# Mutating a nanobody against a Rhizobiaceae DUF982 domain-containing protein

Target, a DUF982 domain-containing protein: MSLNISDEFPAVRLLFGGAQRYKLVQTVADAAVVLVEDWPCDDGEEYINALVVCLSAYQHAVPARAAREALIRAADEVRIPHLSIVR

Starting nanobody, numbered sequentially along its chain: QVQLVESGGGVVQPGRSLRLSCAASGSLRGIIYVGWYRQAPGKQRELVASILSYGGDTNYADSVKGRFTISRDNSKNTMYLQMNSLKPEDTAVYYCYAERFLVLGGYVIGAEIYWGQGTQVTVSS

The two are predicted to dock like this:
Amino acid sequence: MSLNISDEFPAVRLLFGGAQRYKLVQTVADAAVVLVEDWPCDDGEEYINALVVCLSAYQHAVPARAAREALIRAADEVRIPHLSIVR
Amino acid sequence: QVQLVESGGGVVQPGRSLRLSCAASGSLRGIIYVGWYRQAPGKQRELVASILSYGGDTNYADSVKGRFTISRDNSKNTMYLQMNSLKPEDTAVYYCYAERFLVLGGYVIGAEIYWGQGTQVTVSS
């Protein structure tokens, strides 16, 4: 297993409240904050998985990008639109 | 704040069963794992069983596999530990716990553990 010491990943823009609010997510910390503070639910299989993966990425047991991908799955689960810019 | 209240402990004979309950209240956002620890006199607190706060993934201590079953009723924010085939070695205070992923001040990320008050289980003839 390779550990990624960077907490950064390619940005994801989450569009809350019918796109009335944007949250730019670029780090494992950003992902954890939106999952804890901004999420429309406190359950859901992908939501819980995203929390688990964020904790693992915070501990450098998995790459930061894994948290990004888990966040996207959680957003899809609750139908939060998201924009990703591959650069 | 997560508050946890255990119930269901008691004194039973070897080979009998008990069911522990843990009711959760307060702010439940960010909870990842819930479960049970136990502590016998003079010993360290040890994990008995855990389950993801949503979904079905479980983990059990080797000493209780096949005898104990953890379950959850999300409509009541309550979890249960069904303890079958109890042995004197299972005598301990059983603590409900919840592990919450916590962001503190937008900077600190980690897990915070909340404990119930404990319920005594005594297995003796």
């Amino acid at each position: 297993m390779s550990l990624n010491i960077s907490d950064e990943f390619p940005a994801v823009r989450l569009l809350f409240g019918g796109a009335q609010r944007y949250k730019l997510v670029q780090t494992v910390a950003d992902a954890a904050v939106v999952l804890v503070e901004d999420w429309p639910c406190d359950d859901g299989e992908e939501y819980i998985n995203a929390l688990v993966v964020c904790l693992s990425a915070y501990q450098h047991a998995v790459p930061a990008r894994a948290a990004r991908e888990a966040l996207i799955r959680a957003a899809d689960e609750v139908r939060i639109p998201h924009l990703s810019i591959v650069r | 704040q997560v508050q946890l209240v255990e119930s269901g402990g008691g004194v039973v004979q070897p080979g009998r069963s008990l069911r522990l309950s843990c009711a959760a209240s307060g702010s439940l956002r960010g909870i990842i794992y819930v479960g049970w620890y136990r502590q016998a006199p003079g010993k360290q607190r040890e994990l008995v069983a855990s389950i993801l706060s949503y979904g079905g993934d479980t983990n059990y201590a080797d000493s209780v596999k096949g005898r104990f079953t953890i379950s959850r009723d999300n409509s009541k924010n309550t979890m249960y530990l069904q303890m079958n085939s109890l042995k004197p070695e299972d005598t301990a205070v059983y603590y409900c716990y919840a592990e919450r992923f916590l962001v503190l001040g937008g900077y600190v990320i980690g897990a915070e553990i909340y404990w119930g008050q404990g319920t005594q289980v005594t297995v003796s003839s």

All structures and effects on binding described here are predictions from a computer model, not measurements.

## p.Ala111Leu

The starting nanobody is the first parent, the design to beat. Its Ala111, in CDR3, grazes target Leu55. With leucine here, predicted binding is reduced. The model cannot place the mutant with confidence, so a lack of room for the larger side chain is only a guess.

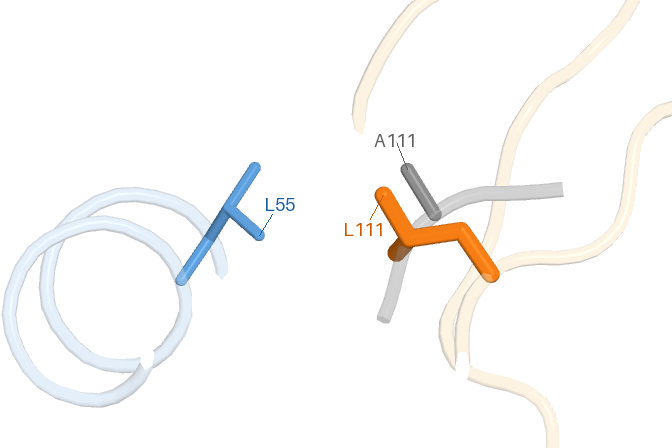
The p.Ala111Leu mutation beside target Leu55, with the old side chain gray, the new one orange and the target's residues blue. Each close-up shows one of several predicted models, with close polar atoms joined by dashes; the discussion ignores those that don't recur across predictions.

## p.Val108His

Val108, also in CDR3, has no lasting contact with the target. Histidine makes a much better predicted binder, which becomes the parent. It hydrogen-bonds to target Tyr58, something valine's side chain cannot do, and this probably drives the gain. Contacts also shift elsewhere: binder Arg29 trades backbone hydrogen bonds to target Trp39 and Cys41 for a salt bridge with Asp42.

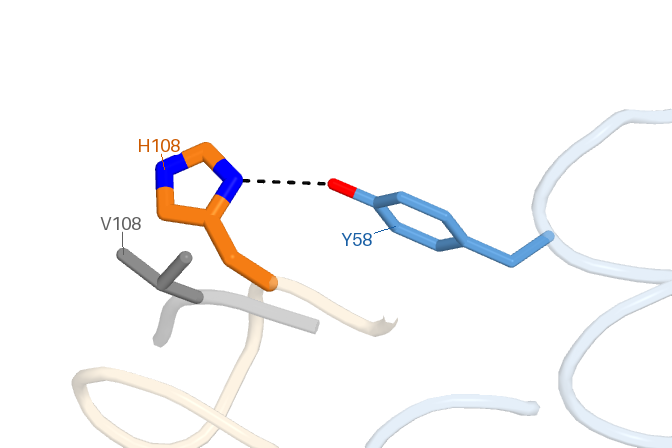
The p.Val108His mutation with target Tyr58.

## p.Ile31Leu/p.Ile32Tyr/p.Ile109Ser

In CDR1, Ile31 brushes target Ile48, while Ile32 rests on target Ile48, Leu51 and Val52. CDR3's Ile109 lies against target Val28, Ala32, Leu55 and Tyr58. Computed binding goes down sharply, and no reliable pose emerges. Disturbing two hydrophobic anchors at once is a plausible cause, though the mutations cannot be judged separately.

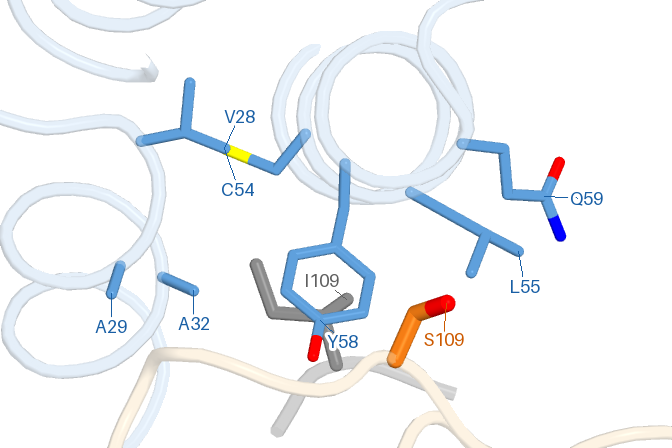
The p.Ile109Ser mutation, laid onto the parent's pose, near target Val28, Ala32, Leu55 and Tyr58.

## p.Tyr107Gly/p.Ala111Ser

Both CDR3 residues are peripheral, with Tyr107 skimming target Ala29 and Tyr58, and Ala111 target Leu55. The calculation favors this pair, and it is carried forward. The new residues remain marginal, but binder His108 now packs against target Tyr58, and binder Val103 against target Val36. The loop may settle more closely, through either mutation or both.

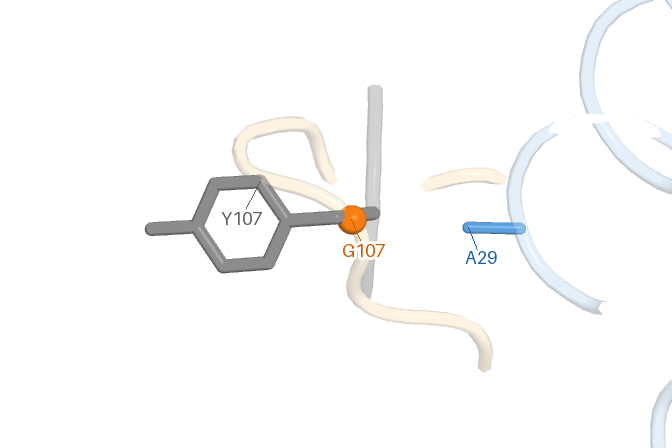
The p.Tyr107Gly mutation near target Ala29.

## p.Ser53Tyr/p.Gly55Arg

In CDR2, Ser53 only just reaches target Ile48, and Gly55 target Glu45. The design is expected to be a much weaker binder. The new arginine lies against Glu45, but the tyrosine finds no stable partner. Binder Arg29 loses its salt bridge and binder Tyr33 leaves target Val52, suggesting that bulk in CDR2 displaces neighboring CDR1.

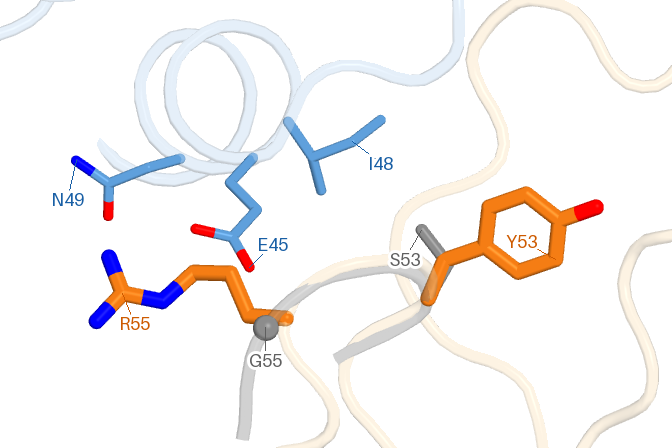
The p.Gly55Arg and p.Ser53Tyr mutations with target Glu45, Ile48 and Asn49.

## p.Arg29Asp/p.Ser53Tyr

CDR1's Arg29 forms the salt bridge with target Asp42, and Ser53 sits at the edge of target Ile48. This combination is strongly disfavored by the calculation. The new aspartate puts negative charge beside Asp42, where repulsion is likely. The tyrosine again lacks a steady contact and may share the blame.

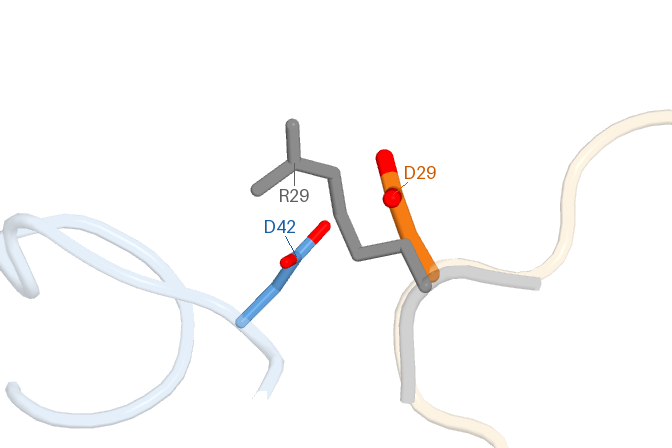
The p.Arg29Asp mutation with target Asp42.

## p.Arg29Gln/p.Ile31Thr

Here Arg29, paired with target Asp42, changes alongside Ile31, which lightly touches target Ile48. The result is a poorer predicted binder. Glutamine still leans on Asp42 but cannot form a salt bridge, and threonine stays peripheral. Either the lost attraction or the smaller, more polar residue at 31 could be responsible.

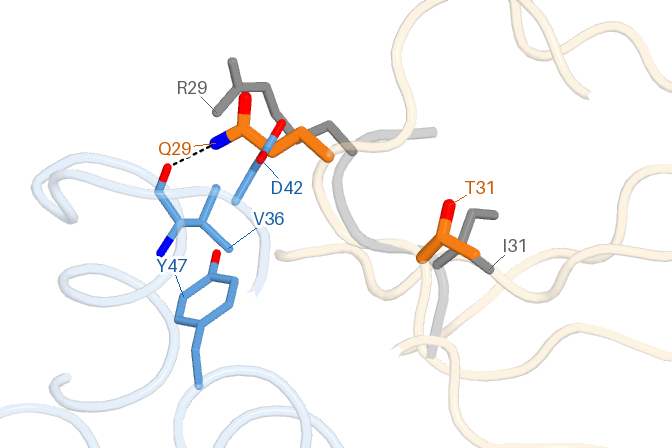
The p.Arg29Gln and p.Ile31Thr mutations near target Val36, Asp42 and Tyr47.

## p.Arg29Asp/p.Ile32Gln/p.Gly55Asp

In the parent, Arg29 pairs with target Asp42, Ile32 covers target Ile48, Leu51 and Val52, and Gly55 borders target Glu45. Predicted binding is greatly reduced, and the pose becomes uncertain. The design probably suffers from bringing acids toward an acidic surface while offering a polar amide to a hydrophobic patch.

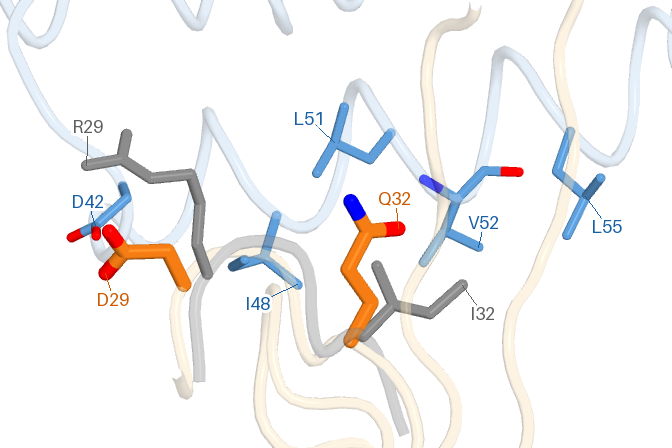
The p.Ile32Gln and p.Arg29Asp mutations, laid onto the parent's pose, near target Asp42, Ile48, Leu51, Val52 and Leu55.

## p.Ile109Phe

Ile109 nestles among target Val28, Ala32, Leu55 and Tyr58. Computed binding goes down with phenylalanine. The ring keeps these partners and adds target Ala29 and Cys54, but binder His108 no longer packs against Tyr58. Extra contact apparently does not make up for disturbing a useful neighbor.

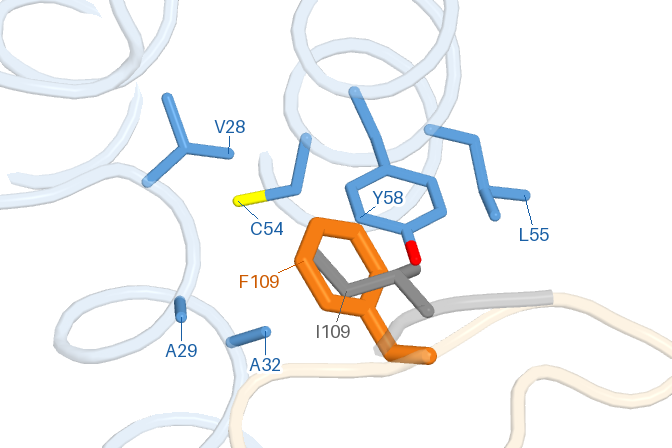
The p.Ile109Phe mutation among target Val28, Ala29, Ala32, Cys54, Leu55 and Tyr58.

## p.Leu52Lys/p.Tyr54Ala/p.Val103Leu

In CDR2, Leu52 grazes target Ile48 and Val52, and Tyr54 lies on target Asp43 and Ile48. CDR3's Val103 meets target Ala32, Val33 and Val36. Predicted binding is improved, making this the new parent. The lysine hydrogen-bonds to target Asn49 and rests on Val52, the alanine retains Ile48, and the leucine keeps valine's partners. Lysine's nonpolar stem and polar tip seem well matched to this spot, but any of the three mutations may contribute.

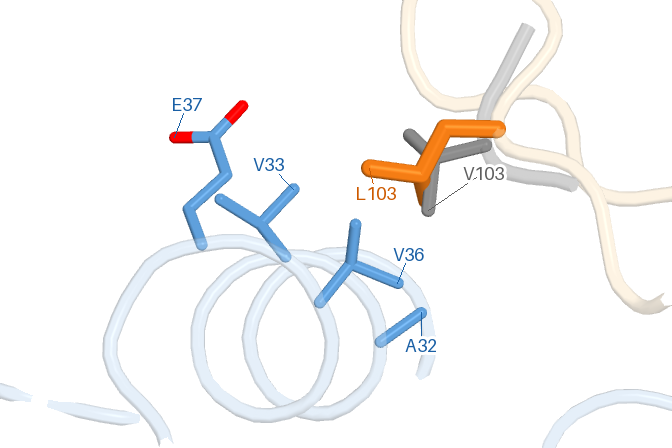
The p.Val103Leu mutation with target Ala32, Val33, Val36 and Glu37.

## p.Gly56Asp

Gly56, in CDR2, hardly reaches target Glu45. Predicted binding is essentially unchanged with aspartate, so the parent stays. The new side chain is just as peripheral, presumably too far out for its charge to matter.

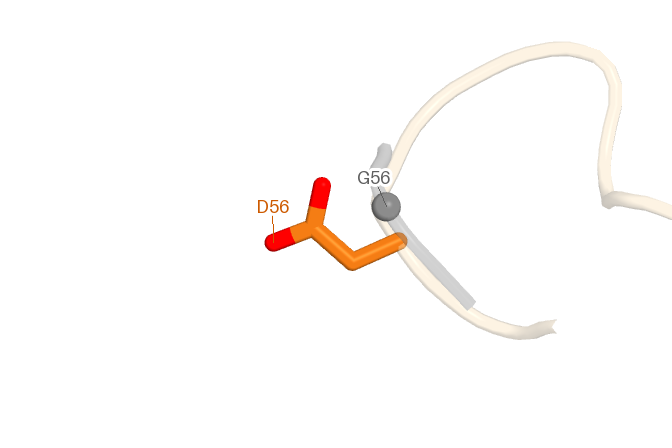
The p.Gly56Asp mutation, with no target residue close enough to be drawn.

## p.Gly55Leu

The neighboring Gly55 also makes only glancing contact with target Glu45. The calculation disfavors leucine here. It presses a nonpolar side chain against the charged Glu45, and the loop may also need glycine's small size or backbone freedom.

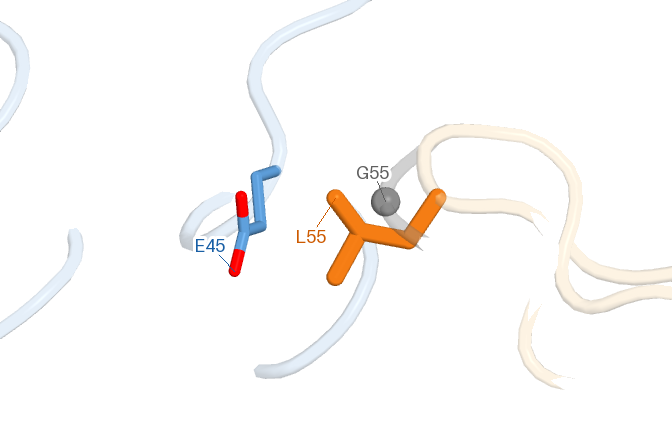
The p.Gly55Leu mutation with target Glu45.

## p.Lys52Arg

Lys52 hydrogen-bonds to target Asn49 and lies across target Val52. Computed binding holds about level with arginine, and lysine is retained. Arginine preserves both interactions and adds packing against Asn49, so either long, basic side chain seems to serve.

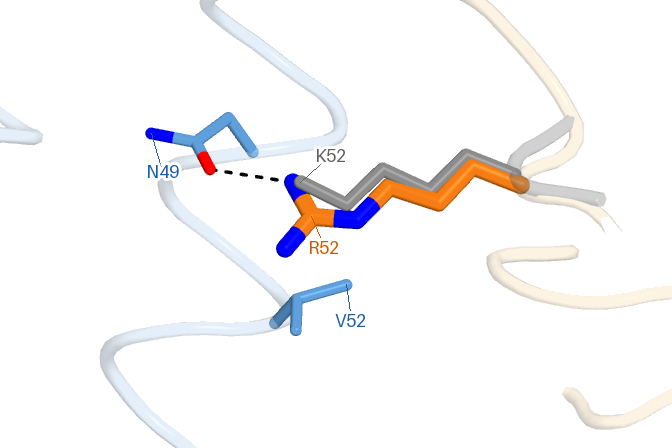
The p.Lys52Arg mutation with target Asn49 and Val52.

## p.Ala54Val/p.Gly55Ala/p.Ile109Tyr

Ala54 sits on target Ile48, Gly55 borders target Glu45, and Ile109 contacts target Val28, Ala32, Leu55 and Tyr58. Enlarging all three gives a far poorer predicted binder. The valine and alanine both reach Glu45, while the tyrosine gains target Ala29 and Cys54 but loses Leu55. Binder Arg29 gives up its salt bridge and, as with phenylalanine at 109, binder His108 stops packing against Tyr58. Crowding is a likely explanation.

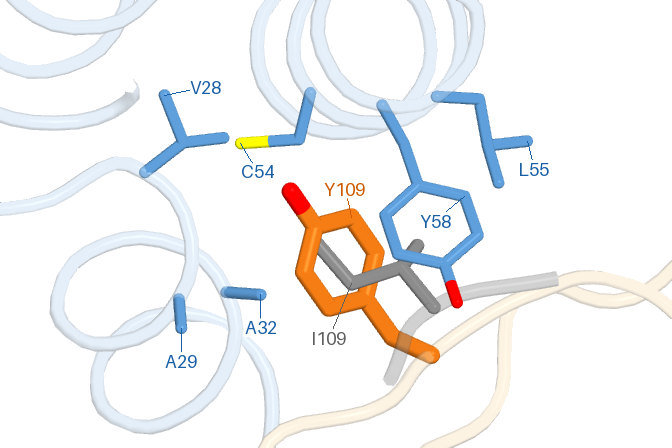
The p.Ile109Tyr mutation among target Val28, Ala29, Ala32, Cys54, Leu55 and Tyr58.

## p.Lys52Phe/p.Ser53Leu/p.Ala54Lys

Lys52 engages target Asn49 and Val52, while Ser53 brushes target Ile48 and Ala54 rests on it. Computed binding goes down steeply. The phenylalanine keeps Val52 but cannot supply the hydrogen bond, the leucine meets Ile48, and the new lysine lies against target Glu45 and Asn49. Binder Arg29 again loses its salt bridge and binder Tyr33 its contact with Val52, consistent with a bulkier CDR2 unsettling CDR1.

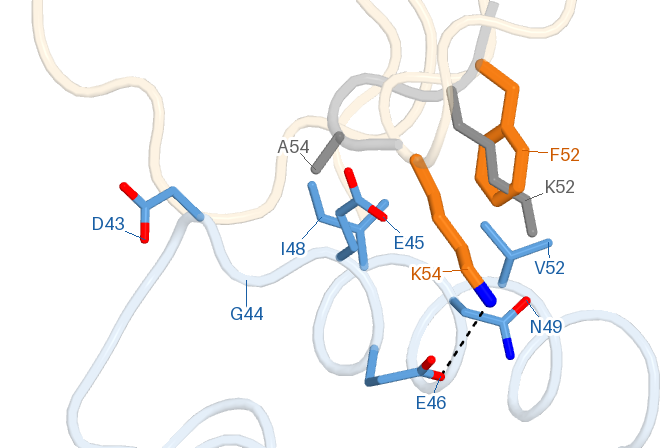
The p.Ala54Lys and p.Lys52Phe mutations near target Glu45, Ile48, Asn49 and Val52.

## p.Arg29Tyr

Arg29 packs against target Asp42 and pairs with its charge. With tyrosine, the design is expected to bind about as well as the parent, which is kept. Tyrosine still lies against Asp42 and hydrogen-bonds to the backbone of target Val36. That bond may compensate for the salt bridge, which therefore appears replaceable.

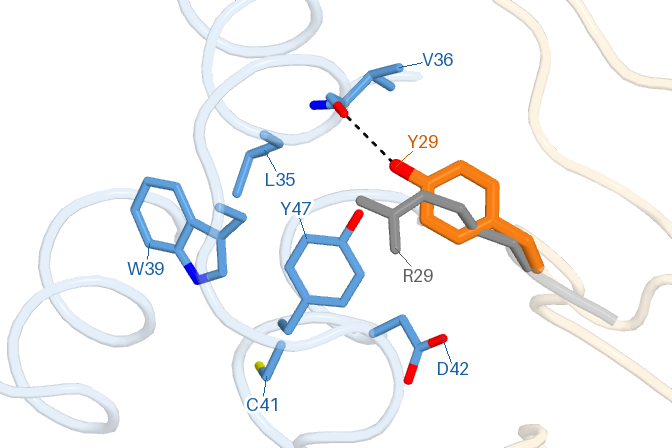
The p.Arg29Tyr mutation near target Val36, Trp39, Cys41 and Asp42.

## The final design and the target's preferences

The best design carries p.Leu52Lys/p.Tyr54Ala/p.Val103Leu/p.Tyr107Gly/p.Val108His/p.Ala111Ser. It is a much better predicted binder than the starting nanobody, and its interface is modelled with confidence.

Final sequence: QVQLVESGGGVVQPGRSLRLSCAASGSLRGIIYVGWYRQAPGKQRELVASIKSAGGDTNYADSVKGRFTISRDNSKNTMYLQMNSLKPEDTAVYYCYAERFLLLGGGHIGSEIYWGQGTQVTVSS

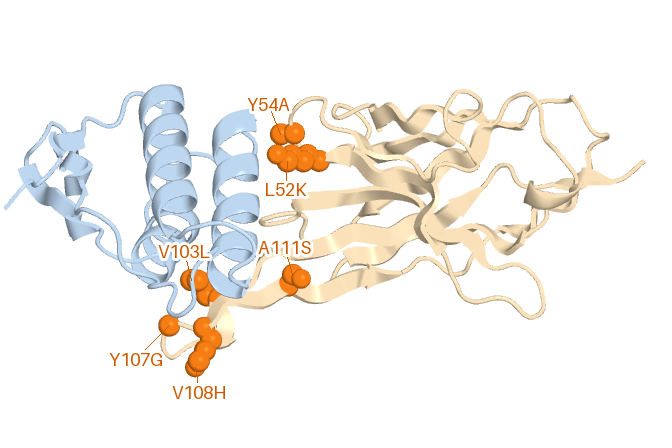
The whole final complex, with the target pale blue, the binder pale orange and side chains that differ from the start as orange spheres.

The predictions favor hydrophobic side chains over the target's helices. Binder Ile32 covers target Ile48, Leu51 and Val52, with binder Tyr33 also on Val52. Binder Phe101, Leu103 and Ile109 surround target Ala32 and between them reach Val28, Val33, Val36, Leu55 and Tyr58. At binder position 109, isoleucine is preferred to an aromatic ring.

Around this core, the predictions favor well-placed polar groups. The clearest case is binder His108, hydrogen-bonded to target Tyr58. Lysine or arginine at binder position 52 reaches target Asn49, and arginine or tyrosine at binder position 29 suits the surface around target Asp42.

The calculations favor keeping glycine at binder position 55 and argue against leucine at 111, where alanine or serine is accommodated. Bulk at binder position 53, aspartate at 29 and polar replacements for Ile32 or Ile109 also look best avoided, although these appear only alongside other mutations. Added contacts alone do not ensure better predicted binding, particularly when they cost a neighbor its own.